# A minibinder on the helical face of a phosphoribosyltransferase domain

The binder covers a largely nonpolar patch of helices and loops, with charged side chains around its rim. The target is a phosphoribosyltransferase domain-containing protein from Gammaproteobacteria, and the binder has 72 residues. All structures and binding outcomes here are predictions from a modeled interface, with nothing measured.

Target sequence: MAPYRQVWGKNFPPVVLQAAIGCAKKHSSYEVAKAGGIEAALILANDLINDEATKKISALIGNKKPLLIPVHAEEAISINRIPLAYAMVIAAKFNLNVELNIVQAAKVSRTGTDGFSRLAFPPPFSGKPSLDADYAIILDDTLTQGGTLANLKGYVAQFGIKTLVATTLTGKNYSSVLTLSADTLTNLRGKYNELEYWWVEFFGYGFDCLTESEARYILKSEKDADTIRNRIITERQKGFF

Starting binder: MKSKKFLKLLKKFLKIFKKVMKFKGEFSDEDIVIVYTAFLRATNFKDDVTDEEMKDAIKKLKKVLKKYKKKQ

Folding the sequences together gives this model.
């Protein structure tokens, strides 16, 4: 499995967040929505929709008719309905279509919830677009380091689909800029240049395809390159599906 | 719209939809996207939509849903 990452262009907009981190978990529908209740997920998504954020999405898509592509698993193994419900609310508001055929594999391991765990074994995407489109909006329930959105953006680009905007219901504003800064990349390469050669072999992409949050996480590590490499190998073996 | 009213209105819409379309079985994810998005559009997030208005919206969607029925 190879993540389908691309080097960042300077014009990709910040992830549009509808609400602050934690707002979804406080909502009375959250537990049922997370456990597969589509009606609860629709209530949750609709309650968290923010007029300001929705206007940002409108401005970013302009006159285009992007396809809505949620981060969701195959129907047979899907539990969390929140990204699908969010896509449906946006679809209703903007008269857009939701793509169901692009799916993420379910995560089988729950050991290691830190940033190396998330980097080591991102669940792969599969499937082809069933709907014809030149543009996409990609969606998830919450923004953490942005790695899943980066992988999905690269994945859909293989089909000639340009992602106009990424959006989540919740997240931290300081993580919303996915585009890796030149300063962070330079610092990361200065600290871990040897690691990048291995990284390219292992992941199929270099440090210049990381999100800003992912790169900063690695940069703050007190581990040497060998320790990071061994940790990622170990975490990938644990996360094998 | 309050979640209790939302659920009540959704249940009513689904009942009318199943009757008008003579739909049997469980909704797949594709069915859910088509039907529930139609519900959201038809109600425009209002709580004062009548049974007659819902039925009319569903009948107008029937022709559009030809492709949906072909997939069954």
């Amino acid at each position: 499995m190879a993540p389908y990452r691309q080097v960042w262009g300077k014009n990709f907009p910040p992830v549009v967040l509808q609400a602050a981190i934690g707002c979804a978990k406080k909502h009375s529908s959250y537990e049922v929505a997370k456990a597969g209740g589509i009606e609860a997920a629709l209530i949750l998504a609709n309650d968290l929709i923010n007029d300001e954020a929705t206007k940002k999405i409108s401005a970013l898509i302009g006159n285009k008719k992007p396809l809505l592509i949620p981060v969701h698993a195959e129907e047979a193994i899907s539990i969390n309905r929140i990204p699908l419900a969010y896509a449906m609310v946006i679809a209703a508001k903007f008269n857009l279509n939701v793509e169901l055929n692009i799916v993420q594999a379910a995560k089988v391991s729950r050991t290691g919830t830190d940033g190396f765990s998330r980097l080591a074994f991102p669940p792969p995407f599969s499937g082809k677009p069933s709907l014809d489109a030149d543009y996409a909006i990609i969606l998830d329930d919450t923004l953490t380091q942005g790695g899943t959105l980066a992988n999905l953006k690269g994945y859909v680009a293989q089909f000639g689909i340009k992602t106009l905007v990424a959006t989540t219901l919740t997240g931290k504003n300081y993580s919303s800029v996915l585009t890796l800064s030149a300063d962070t990349l330079t610092n990361l390469r200065g600290k871990y240049n040897e690691l990048e050669y291995w990284w390219v072999e292992f992941f199929g992409y270099g440090f210049d395809c990381l999100t800003e949050s992912e790169a900063r996480y690695i940069l703050k590590s007190e581990k040497d390159a060998d320790t990071i490499r061994n940790r990622i190998i170990t975490e990938r073996q644990k996360g094998f599906f | 719209m309050k979640s209790k009213k939302f659920l009540k209105l959704l249940k009513k819409f689904l009942k009318i939809f199943k009757k008008v379309m003579k739909f049997k079985g469980e909704f797949s994810d594709e069915d859910i996207v088509i039907v529930y998005t139609a519900f959201l559009r038809a109600t425009n997030f209002k709580d004062d939509v009548t049974d007659e208005e819902m039925k009319d919206a569903i009948k107008k969607l029937k022709k559009v849903l030809k492709k949906y029925k072909k997939k069954q």

Binder helix 2 runs along the patch, from D29 beside target R81 to F45 beside target K93. Helix 1 adds F6, L7 and L10 near target E39, L42 and I43. Each design mutates the current lead, initially this starting binder, and is compared with it.

## The middle of helix 2 and its surroundings

The predicted affinity conferred by S3Q/F6E/Y36F/R41Q falls far below that of the current lead. Binder Y36 lies against target I38, E39, L42 and M88 and hydrogen-bonds to E39, whereas F36 lacks the hydroxyl and keeps only M88. Q41 loses the arginine's hydrogen bonds to target N95 and nearby backbone. The pose shifts, and new links from Q3 to the target's I49 backbone and from E6 to its K93 apparently cannot compensate.

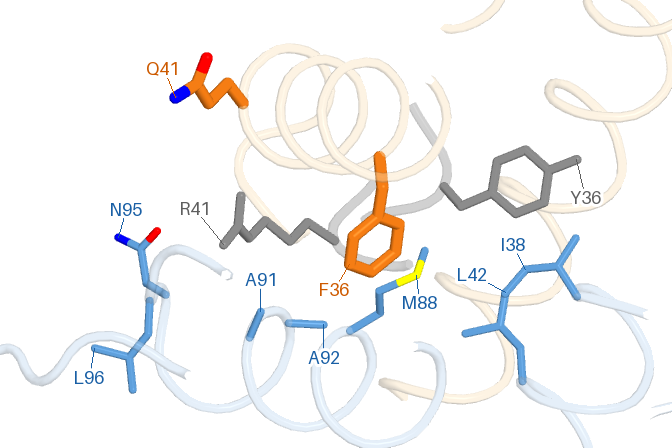
Y36F and R41Q near target L42, M88, A91 and N95, with old side chains gray, new ones orange and target residues blue. Throughout, dashed lines are the polar contacts of just the one model drawn; the description keeps to bonds found in a majority of the models.

F6W/F27K/D29G/R41E is worth a look, because it sharply impairs predicted binding. The variant has no reliable placement, so only the old contacts offer clues. G29 cannot make the salt bridge to target R81, and E41 puts an acid where arginine donates hydrogen bonds. Either could matter, as could the bulkier W6.

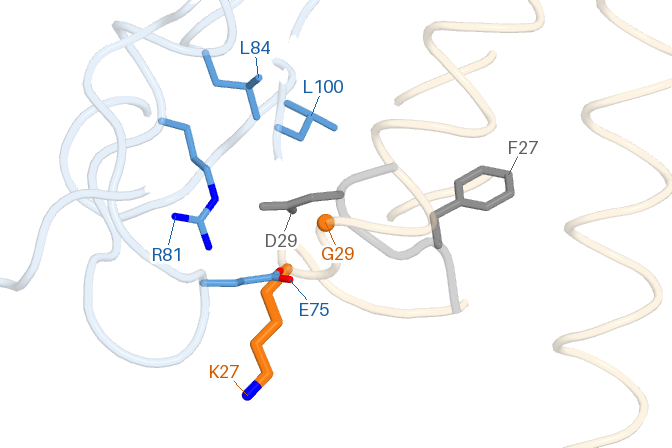
D29G and F27K near target E75, R81, L84 and L100.

It would seem that S3P/Y36I/L40A/R41Q leaves predicted affinity much lower. Its position on the target is uncertain. The mutations remove the Y36 ring, shorten the side chain that meets target V89 and A92, and replace R41, so the loss cannot be assigned to any one of them.

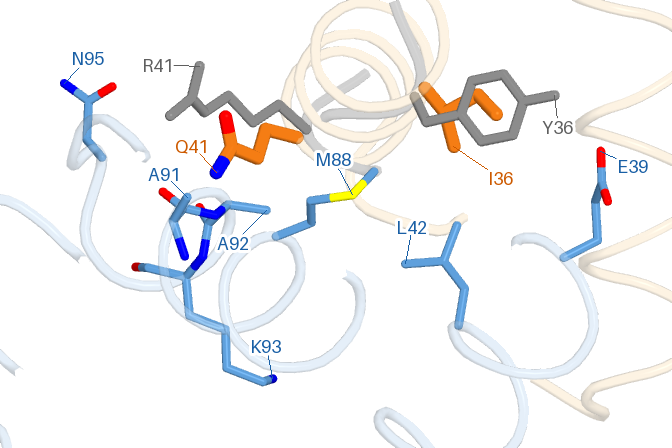
Y36I and R41Q laid onto the lead's pose, near target E39, L42, M88 and N95.

The result for Y36R is that it is expected to bind far worse. No dependable pose emerges. Arginine could in principle pair with target E39, but the rest of the site, I38, L42 and M88, is nonpolar and probably suits a broad ring better than a flexible, charged chain.

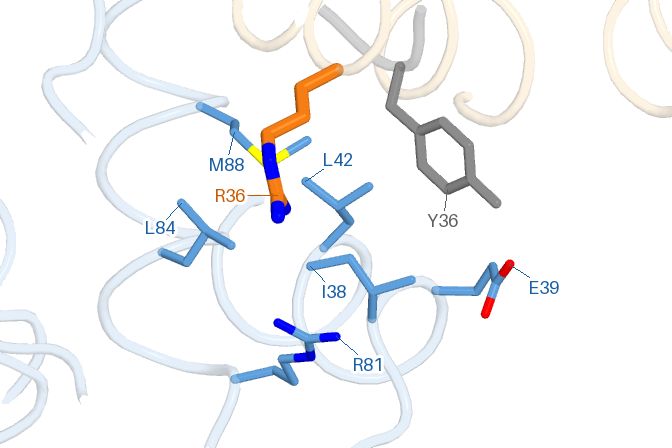
Y36R laid onto the lead's pose, among target I38, E39, L42 and M88.

## The two ends of helix 2

The modeled affinity conferred by F45Y trails that of the current lead by a wide margin. F45 rests against target N46 and K93, while Y45 meets N95 in a shifted pose, and binder L7 and L10 lose target E39. The added hydroxyl may be hard to accommodate in this starting arrangement.

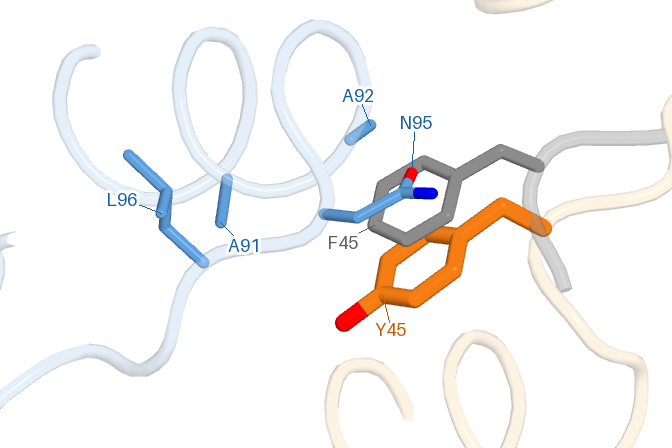
F45Y near target A91, A92, N95 and L96, with the old binder laid onto the new pose.

S28H merits a look, because it leaves predicted binding about the same. In the loop before helix 2, serine only grazes target E75, while histidine lies against it and forms a hydrogen bond. Binder R41 meanwhile loses its bond to the target's L96 backbone. The extra contact brings no clear benefit and is not kept.

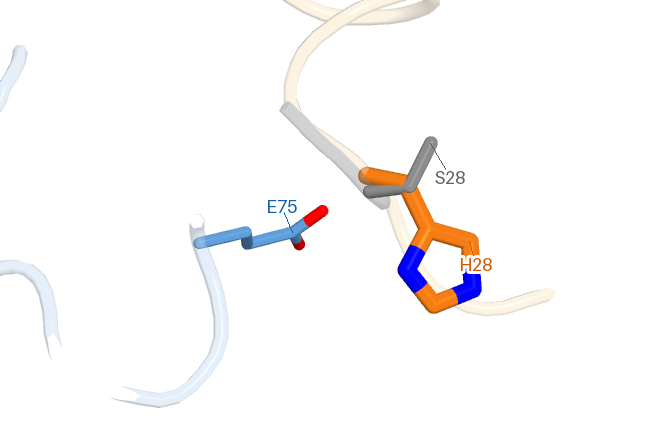
S28H beside target E75.

It appears that F45N leaves computed affinity far lower. The complex cannot be modeled with confidence. A small amide probably cannot replace the nonpolar surface that the ring presents to target N46 and K93.

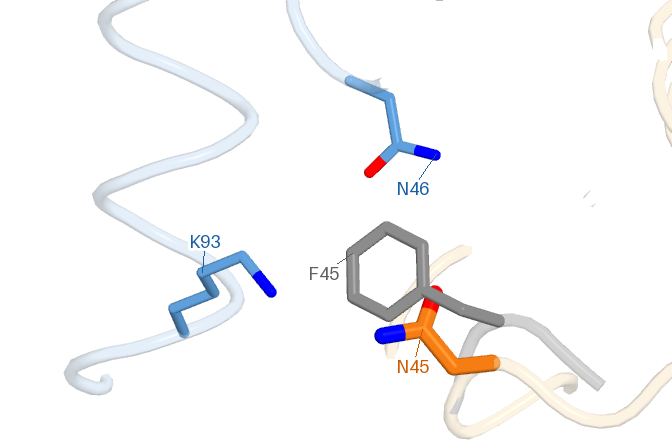
F45N laid onto the lead's pose, beside target N46 and K93.

## Helix 1 and the flank of helix 2

As for L7F/L40H/R41K/F45W, it is predicted to bind much worse. Its placement is unresolved. Histidine brings polarity to the site against target V89 and A92, and lysine offers fewer hydrogen-bond donors than arginine. Both are plausible costs, but neither is separated from the larger side chains at 7 and 45.

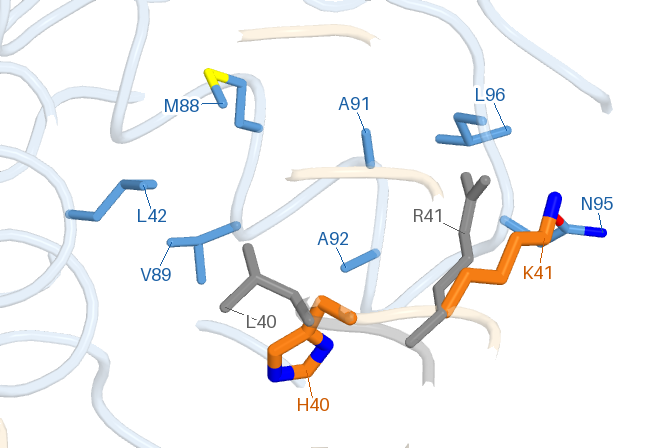
L40H and R41K laid onto the lead's pose, near target V89, A91, A92 and N95.

The predicted affinity conferred by L7V trails that of the current lead. The shorter valine keeps target I43 but no longer reaches E39. Other contacts rearrange, with binder T37 losing target A91 and F45 losing N46, so the cost may arise beyond position 7.

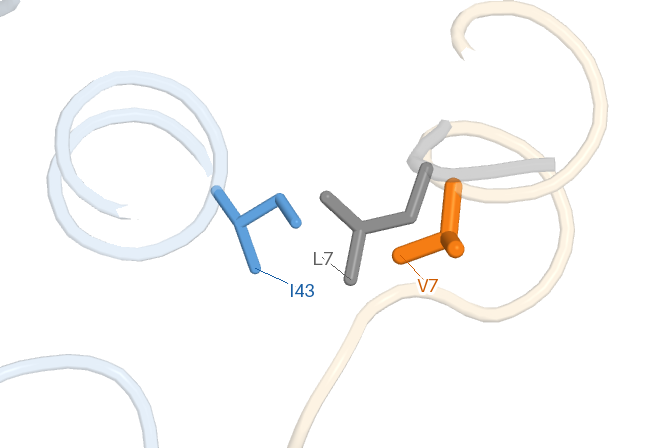
L7V beside target I43, with the old binder laid onto the new pose.

L7N/D29E/I32M/N44L is worth a look, because it improves predicted binding. The longer E29 keeps the salt bridge to target R81 and adds a hydrogen bond to H72, though it remains near the like charge of E75. M32 trades target I38 and M88 for R81, and L44 gains a contact with N46. N7 keeps only I43, as valine did, so losing E39 here need not be costly. No mutation can take sole credit, and all four enter the current lead.

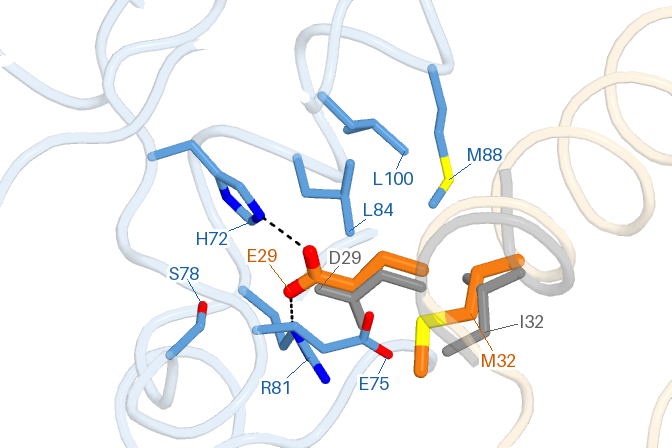
D29E and I32M near target H72, E75, R81 and M88.

It would seem that N7R/L10Q/L44F/F45L leaves modeled affinity about where it was. R7, Q10 and F44 make no persistent contact with the target, and L45 keeps A92 and K93 but loses V89. Gains elsewhere may offset this: binder K24 forms a salt bridge with target E39, M32 reaches I38, and V33 regains L100. The lead is unchanged.

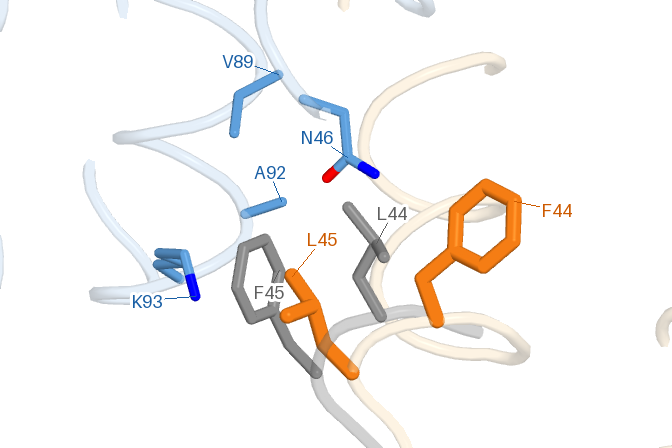
F45L and L44F near target N46, V89, A92 and K93.

With K24R, the model predicts better binding. In helix 1, K24 has no lasting target contact and R24 only brushes E39, so direct contacts hardly explain the gain. Helix 2 may simply sit better, since M32 meets target I38, V33 meets L100, and Y36 hydrogen-bonds to E39, even as several contacts near the binder's N-terminus disappear. K24R joins the current lead.

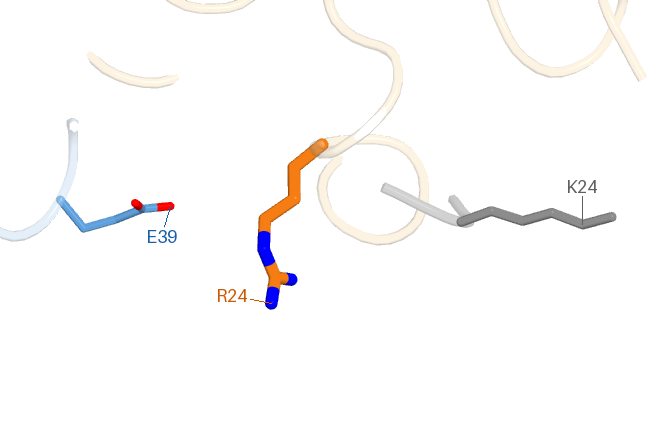
K24R near target E39, with the old binder laid onto the new pose.

## Helix 2 along target residues 84 to 100

The computed affinity conferred by L40A/R41G/F45Y/E53Y falls below that of the current lead. A40 gives up target L42 and V89, and G41 loses the hydrogen bonds to the A92 and K93 backbone. Y45 fits in this setting, adding target I49 and a hydrogen bond to N46, while Y53 in helix 3 meets N95. The losses at 40 and 41 probably outweigh these gains.

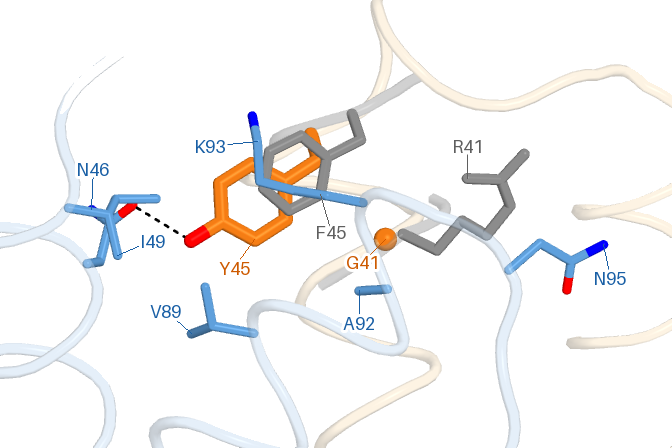
F45Y and R41G near target N46, I49, A92, K93 and N95.

F45W deserves a look, because it barely moves predicted binding. Tryptophan keeps target A92 and K93, although both it and binder L40 lose V89. A larger ring seems tolerable here but offers no advantage, so F45 stays.

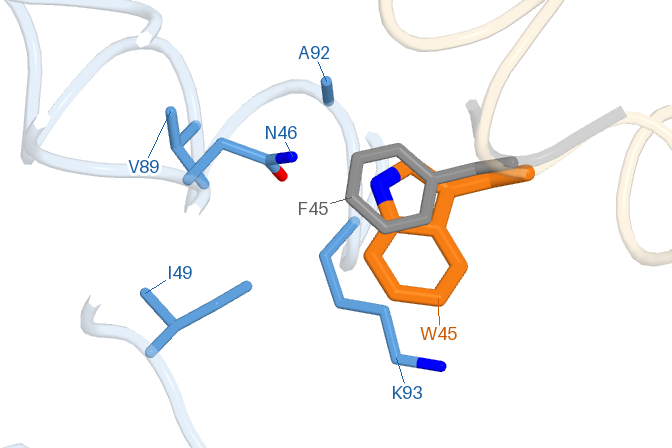
F45W near target V89, A92 and K93.

It appears that V33R leaves predicted affinity lower. Valine nestles among target L84, M88, V98 and L100, while arginine retains only V98 and L100. A long, charged side chain likely fills this nonpolar hollow poorly.

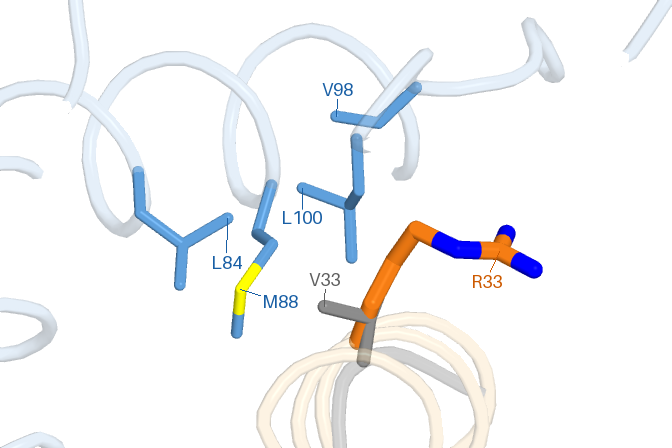
V33R among target L84, M88, V98 and L100.

In the case of F45L, binding is expected to be far worse. Leucine keeps target A92 and K93 but loses V89, and binder R41 loses its hydrogen bond to the K93 backbone. Tryptophan also loses V89 without penalty, so that contact alone is no explanation. A ring may help seat this end of the helix, but the need depends on context, since L45 is tolerated within N7R/L10Q/L44F/F45L on the previous lead.

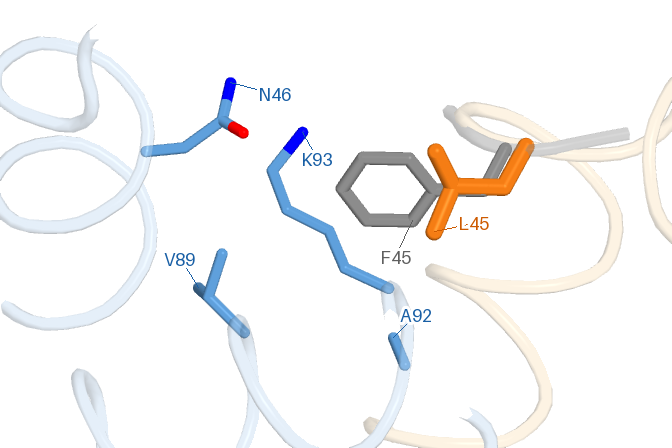
F45L near target N46, V89, A92 and K93.

The modeled affinity conferred by D48F roughly equals that of the current lead. Both side chains merely skim target K93, suggesting that this position is too peripheral for a ring to help. It is not kept.

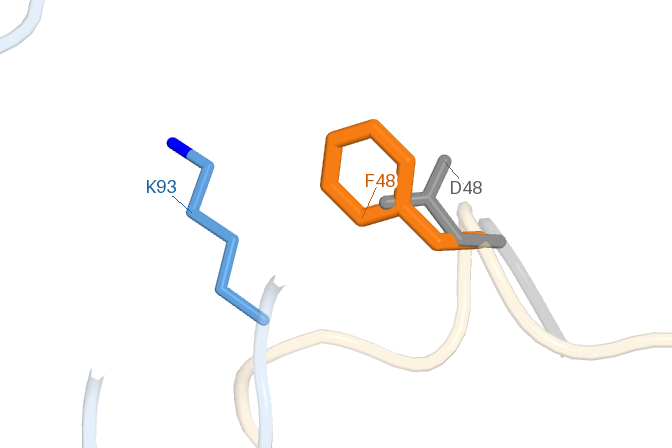
D48F beside target K93.

## What the target wants

The best design carries L7N/K24R/D29E/I32M/N44L. It is predicted to bind far better than the start, with a confidently modeled interface.

Final binder: MKSKKFNKLLKKFLKIFKKVMKFRGEFSEEDMVIVYTAFLRATLFKDDVTDEEMKDAIKKLKKVLKKYKKKQ

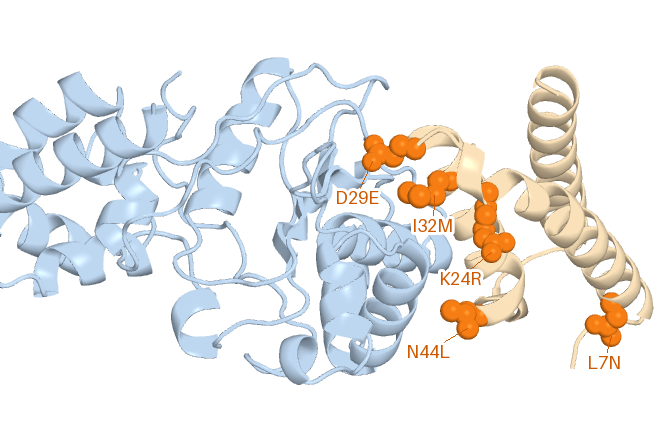
The whole final complex, with the target pale blue, the binder pale orange and side chains that differ from the start as orange spheres.

The predictions favor an interface carried by binder helix 2. At its center, they favor compact, nonpolar V33 against target L84, M88, V98 and L100, and Y36 across I38, L42 and M88 with a hydrogen bond to E39. At position 45, near target V89, A92 and K93, they favor phenylalanine, with tryptophan comparable in the final background.

The support for other positions is less direct. The best design has an acid at 29 pairing with target R81, nonpolar M32 against I38, small T37 against A91 and A92, L40 against L42 and V89, and R41 donating hydrogen bonds to the target backbone. Every design that replaces L40 or R41 fares worse, though always with other mutations present. R24 improves predicted binding, apparently indirectly.

The predictions disfavor arginine at 33 or 36, valine at 7 in the starting binder, and asparagine, leucine or tyrosine as a lone change at 45. Larger side chains at the peripheral positions 28 and 48 bring no clear predicted gain.